# Interface swaps in a nanobody designed against head decoration protein

Target, head decoration protein (possibly a single domain): MTVTAKPLIEGKLAENAQTTQYTATGVRTIIDKFTGNNSSGAPATLTINLVPSASAAGTSNQVVSKTLAAGETYTFPEVVGHVLAAGDFISTLAGTASAISIRSSGREIN

Starting nanobody, numbered sequentially along the chain: EVQLVESGGGLVQAGGSLRLSCAASGFTVRINDMYWYRQAPGKEREWVAAIVDDGSIFYADSVKGRFTISRDNSKNTVYLQMNSLKPEDTAVYYCNVNLPTSSGRSVSYWGQGTQVTVSS

Folding the sequences together gives this model.
Amino acid sequence: MTVTAKPLIEGKLAENAQTTQYTATGVRTIIDKFTGNNSSGAPATLTINLVPSASAAGTSNQVVSKTLAAGETYTFPEVVGHVLAAGDFISTLAGTASAISIRSSGREIN
Amino acid sequence: EVQLVESGGGLVQAGGSLRLSCAASGFTVRINDMYWYRQAPGKEREWVAAIVDDGSIFYADSVKGRFTISRDNSKNTVYLQMNSLKPEDTAVYYCNVNLPTSSGRSVSYWGQGTQVTVSS
């Protein structure tokens, strides 16, 4: 058994399209941190799905939709601590392009 | 078809008031985040106010205490009450919504805008 601590999502701006950010490829993954920051001048919404392998992101696997005020940082307790089985993935949708940066870290277990 | 139609702009003296309306069709105002923006000549468009689906309200610092956003769900309409107007508030005011599409993308929709001119 090997446990590897690593970024799951390296820092980036969340896309205004439903986008796969991380897949637990051949591992079981525990999400330890997920941080979002709205650096734009207006409120912006981020939606996060934890999607089972071979499924599409949709309402059945959405874990949070959060509107961040201008300048707000949020640590997404709704996501932290969840386990991704092999093939499961993190998917995000920002309501506004170039507004919210995201970063996530966790442990891969194989 | 998604449409946003702003109205209520005009010429007003400094210290005066105006009420803008944004009539929406093709989607439901109550369950979506609704935004007001403005754009002064030669400047970039800037955010003014928002009312989100859970009823939470946000304002830009420059208008806080003077402007009030509200909605009337029975008329599918969003309002911006502007009090204590200053010449710096002169701009075209736009209503905005971001809606998901069937492709999983979020698309921005804008009205044509309504002119607000504040004279001293």

All structures and binding effects described here were predicted by computation, and none was measured.

## 1. F58P and S106D

With F58P and S106D, predicted affinity fell far below that of the starting nanobody, which served as the first reference. In CDR2, F58 had packed against target P43, T67 and A69, while S106 in CDR3 had hydrogen-bonded to the target backbone at N16 and G95. The mutant could not be placed reliably. Losing the aromatic ring or bringing a charge against the target backbone could each have been responsible.

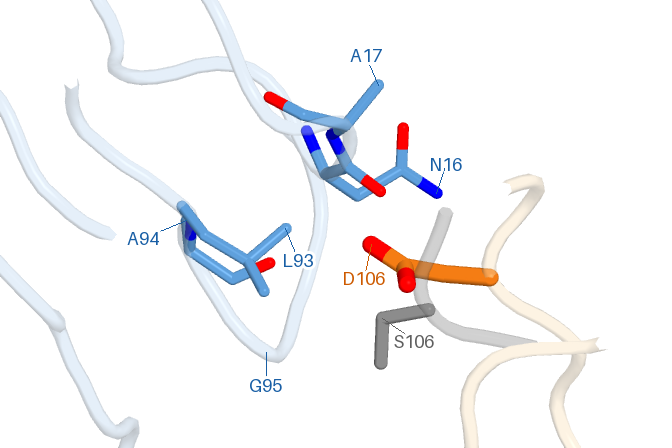
S106D is overlaid on the reference pose, with the old side chain gray, the new one orange and target N16, A17 and L93 to G95 blue. Here and below, any dashes link polar atoms that lie close in one sampled model; the discussion ignores those that don't recur across predictions.

## 2. A50I and F58Y

The CDR2 swaps A50I and F58Y made the modelled interaction much weaker. Both original residues had rested on target P43, and no dependable binding mode remained. Each swap added bulk, suggesting limited room around this proline, although their effects were not separated.

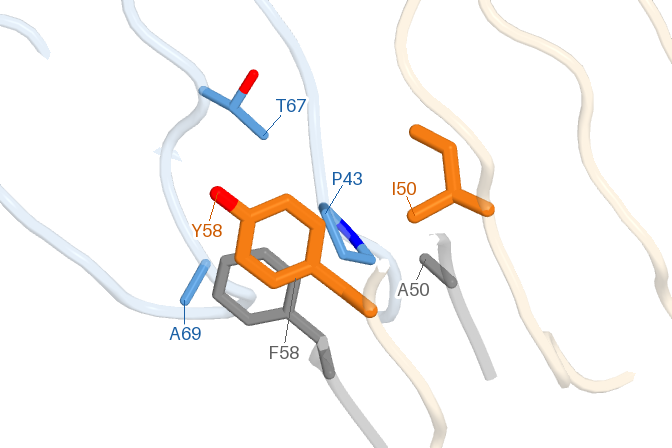
A50I and F58Y are shown with target P43, T67 and A69.

## 3. T101D and G104K

Predicted affinity increased with T101D and G104K in CDR3, and this mutant became the reference. Binder position 101 made no persistent target contact before or after, and K104 kept the glycine's backbone hydrogen bond with target Q18. The contacts therefore did not explain the gain.

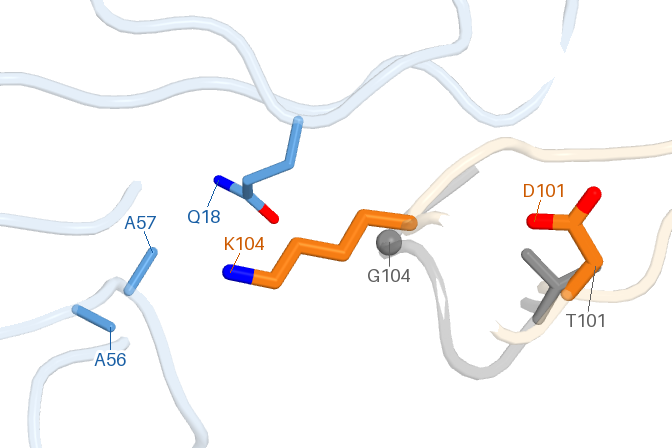
G104K and T101D are shown with target Q18, A56 and A57.

## 4. N98W and S106F

Adding N98W and S106F strengthened the modelled interaction, and both CDR3 swaps were kept. N98 had only grazed target G95 and T96, whereas W98 packed against T96 and A97. F106 retained the backbone hydrogen bonds to target N16 and the packing on G95, gave up the serine's hydrogen bond to G95, and traded packing on N16 for L93. The larger aromatic surfaces probably outweighed both that lost bond and the loss of the one between binder K104 and target Q18.

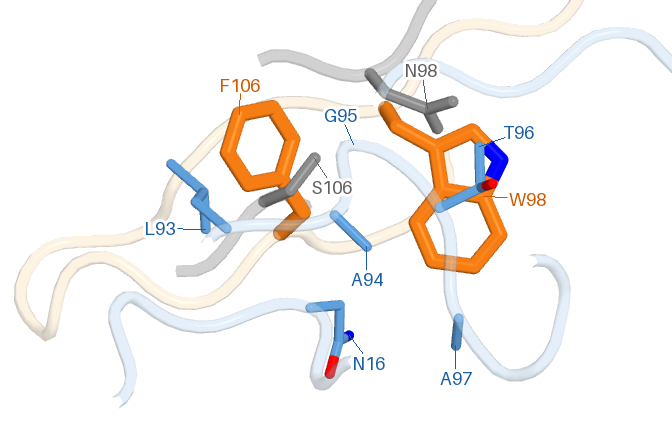
N98W and S106F appear beside target N16 and L93 to A97.

## 5. W98N and F106A

The mutant carrying W98N and F106A scored far below the reference and was set aside. N98 touched and hydrogen-bonded to target G95, and A106 preserved the backbone bonds to target N16, but packing on target L93, T96 and A97 disappeared. Hydrogen bonds and small side chains apparently could not replace the aromatic pair.

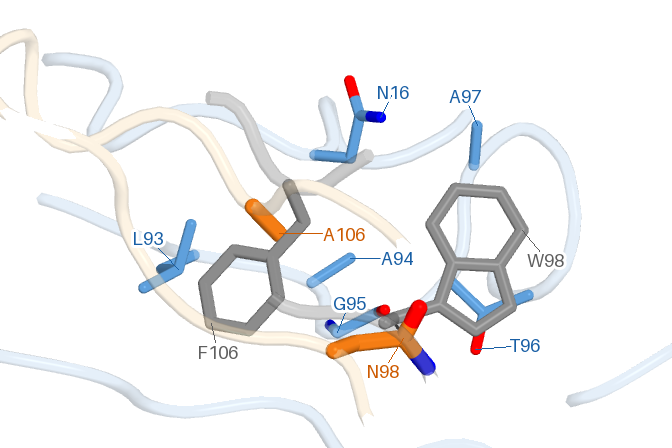
W98N and F106A appear beside target N16 and L93 to A97.

## 6. Y35D and F58S

Y35D with F58S sharply decreased predicted affinity. In the reference, Y35 of CDR1 lay against target P43 and hydrogen-bonded to its backbone, while binder F58 covered target P43, T67 and A69. The mutant had no credible pose. Aromatic rings pack well against proline, so two small polar replacements plausibly dismantled the pocket around it.

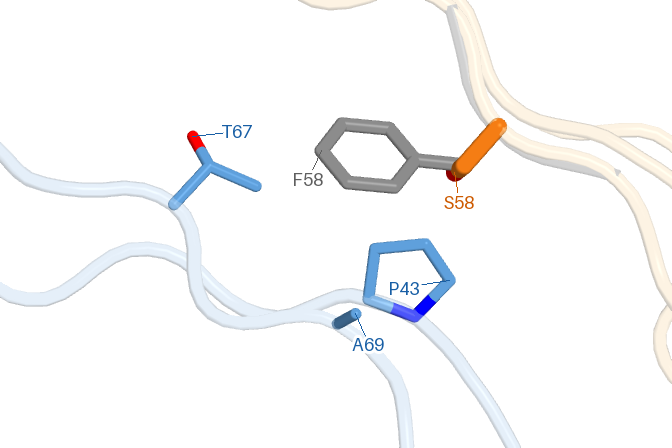
F58S is overlaid on the reference pose near target P43, T67 and A69.

## 7. D33S and F58L

The modelled interaction became much weaker with D33S and F58L. D33 in CDR1 had hydrogen-bonded to target T45, which a shorter serine might not reach. Leucine kept binder position 58 hydrophobic but lacked the flat face that had met target P43, T67 and A69. The complex was too uncertain to confirm either explanation.

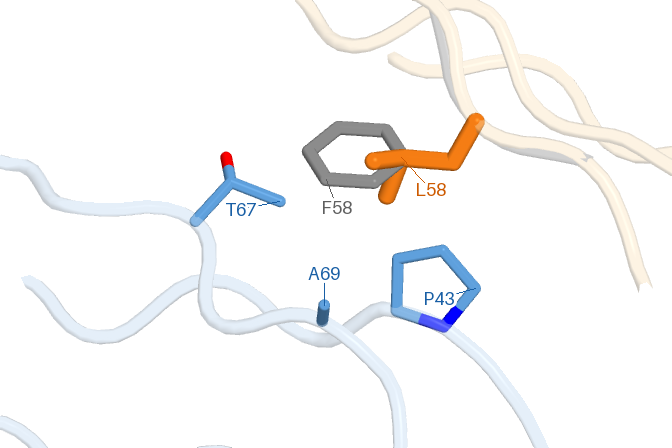
F58L is superimposed on the reference pose with target P43, T67 and A69.

## 8. S56T and V107Y

With S56T in CDR2 and V107Y in CDR3, the mutant scored above the reference and replaced it. Neither position touched the target consistently before or after the swaps. An effect on loop conformation was possible, but the contacts offered no explanation.

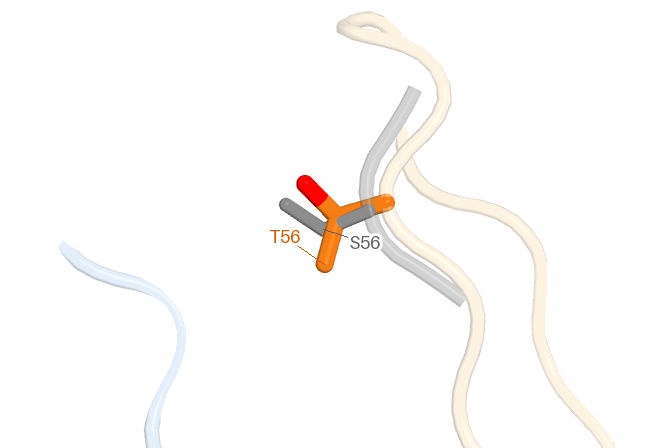
S56T is shown with no target residue close enough to draw.

## 9. Y35W and R105I

A large decrease in predicted affinity followed Y35W and R105I. Y35 had contacted target A42 and P43 and bonded to the P43 backbone, while R105 in CDR3 had leaned on target A17. No reliable pose emerged. Tryptophan is larger than tyrosine and lacks its hydroxyl, so it may have fitted poorly, though R105I could also have contributed.

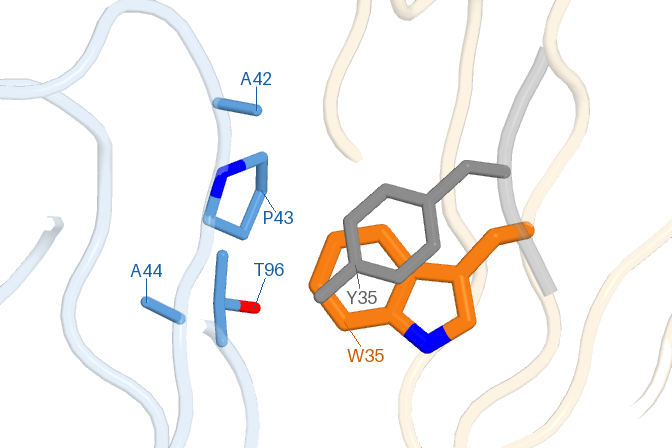
Y35W is shown with target A42, P43, A44 and T96.

## 10. A50S and F106Q

Combining A50S and F106Q greatly weakened the modelled interaction. A50 had touched target P43 and F106 had covered target L93 and G95, but the mutant's contacts could not be assigned. Both swaps put polar groups where nonpolar side chains had packed, a likely cost at either site.

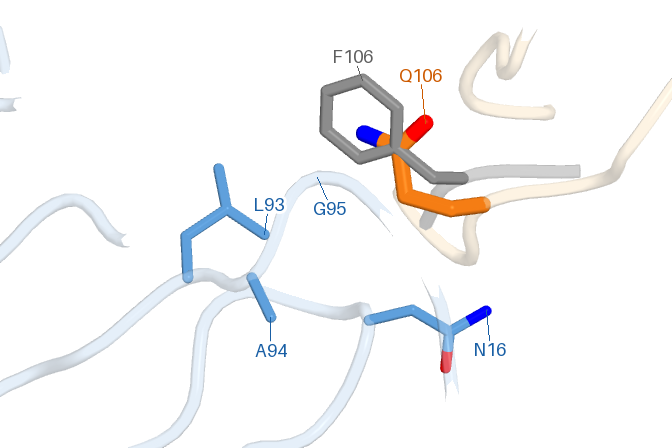
F106Q is overlaid on the reference pose beside target N16 and L93 to G95.

## 11. F58L and W98G

The F58L and W98G mutant scored far below the reference. It lost one ring that had met target P43, T67 and A69 and another that had met T96 and A97, and its placement became uncertain. Reduced packing was a plausible cause, and glycine may also have loosened CDR3.

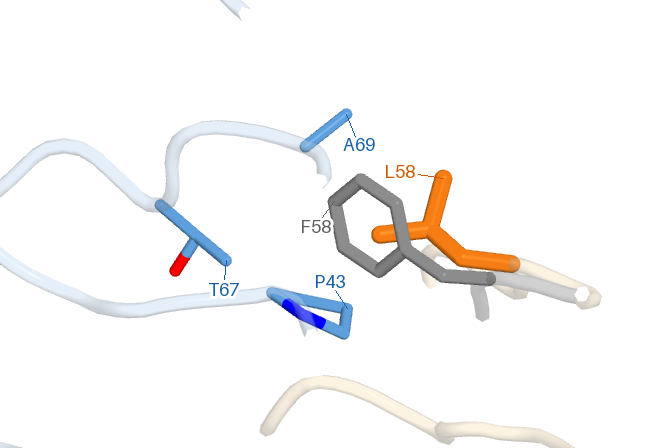
F58L is shown with target P43, T67 and A69.

## 12. Y35D and F106Y

Predicted affinity dropped steeply with Y35D and F106Y. No trustworthy complex was obtained, but aspartate was unlikely to reproduce the packing of Y35 on target A42 and P43, or its hydrogen bond. F106Y added only a hydroxyl to the ring that had met target L93 and G95, and its own effect remained unknown.

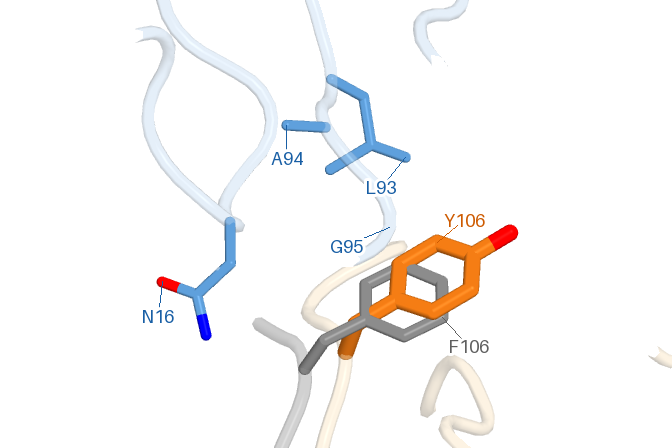
F106Y appears with target N16 and L93 to G95.

## 13. P100I and S102F

The CDR3 swaps P100I and S102F increased predicted affinity and were carried forward into a new reference. I100 only brushed target L93, and binder position 102 still had no lasting contact. Nearby, however, binder K104 regained its backbone hydrogen bond with target Q18 and packed against that residue, while binder F106 extended its packing to target A94. The benefit may thus have been indirect, with the loop settling more closely onto the target.

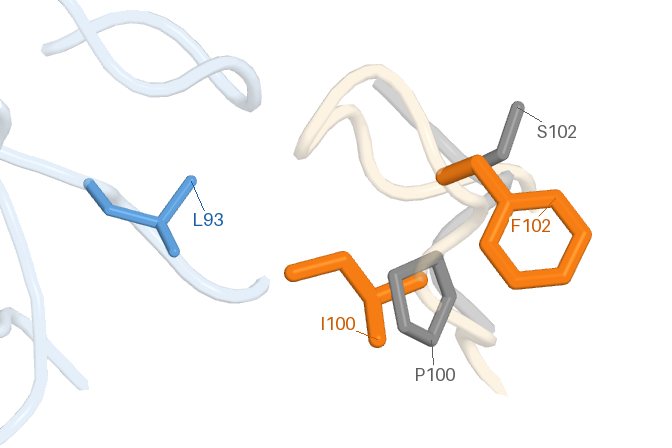
P100I and S102F are shown with target L93.

## 14. Y35D and F106W

Y35D paired with F106W left the modelled interaction far weaker. The reference had used Y35 against target A42 and P43, and F106 against target L93, A94 and G95, whereas the mutant had no well-defined pose. Y35D had accompanied large losses before, so this result did not establish whether binder position 106 could accept tryptophan.

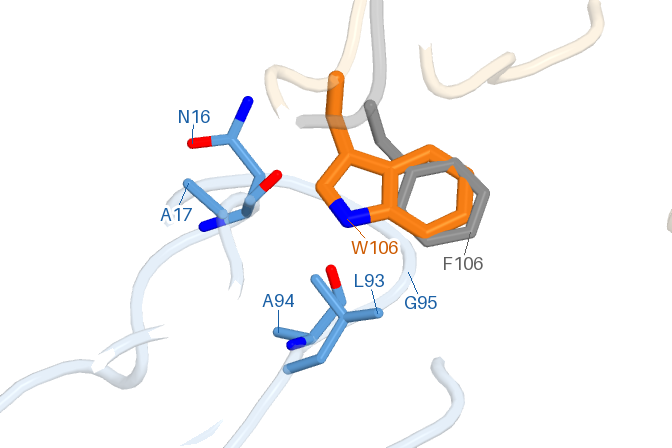
F106W is overlaid on the reference pose near target N16, A17 and L93 to G95.

## 15. Y35L and A50L

Introducing Y35L and A50L greatly decreased predicted affinity. Both original side chains had lined the pocket for target P43, and the mutant could not be positioned with confidence. Leucine removed the ring and hydroxyl at binder position 35 and may have crowded position 50, suggesting that hydrophobicity alone did not satisfy this pocket.

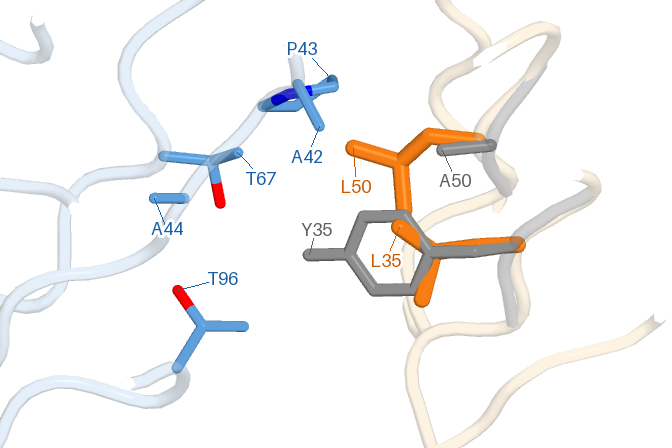
Y35L and A50L are superimposed on the reference pose with target A42 to A44, T67 and T96.

## 16. D33S and K104T

The mutant with D33S and K104T scored below the reference, which was retained. S33 lost the aspartate's hydrogen bond to target T45. T104 kept the backbone bond with target Q18, but lacked the lysine's packing on Q18 and its hydrogen bond to the backbone of target A57. Shorter reach at either position could have accounted for the decrease.

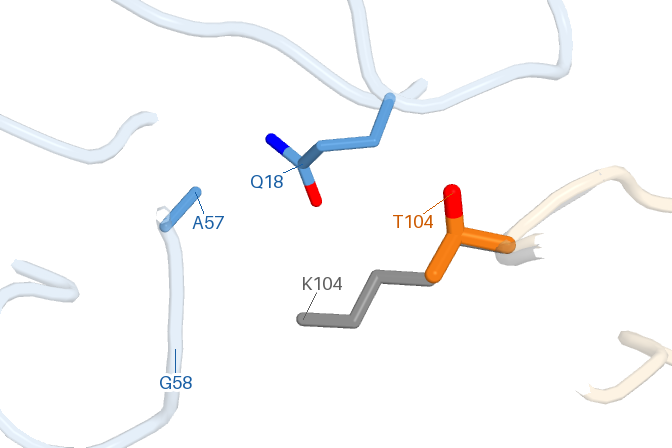
K104T is shown with target Q18, A57 and G58.

## Final design and predicted preferences

The best design overall was mutant 13: EVQLVESGGGLVQAGGSLRLSCAASGFTVRINDMYWYRQAPGKEREWVAAIVDDGTIFYADSVKGRFTISRDNSKNTVYLQMNSLKPEDTAVYYCNVWLIDFSKRFYSYWGQGTQVTVSS

It carried S56T, N98W, P100I, T101D, S102F, G104K, S106F and V107Y. Its modelled interaction was far stronger than that of the starting nanobody, and its interface was predicted with confidence.

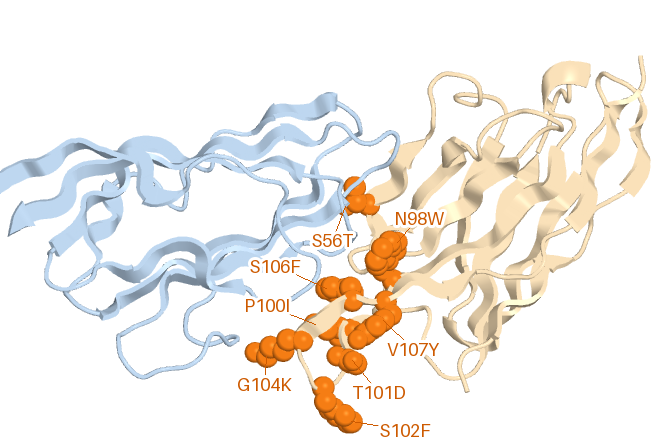
The final complex is shown with the target pale blue, the binder pale orange and side chains that differ from the start as orange spheres.

The predictions favored a binder that held two patches of the target. At the first, target P43 was surrounded by binder Y35, framework W47, a small A50 and F58, with Y35 also supplying a hydrogen bond. Alongside, binder D33 bonded to target T45 and binder V52 packed on target T67. Neither W47 nor V52 was varied.

At the second patch, the predictions favored aromatic W98 and F106 in CDR3, which together covered target L93 to A97. Backbone hydrogen bonds tied this loop to target N16 and Q18, binder R105 rested on target A17, and the long side chain of binder K104 reached target Q18 and A57.

Because all swaps came in pairs, preferences at single positions remained inferences. Within that limit, the predictions favored keeping Y35, A50 and F58 intact, since every mutant that altered one scored far lower. They argued against added bulk or polarity in the proline pocket, against shortening D33 and K104 together, and against small or polar replacements for the rings at binder positions 98 and 106.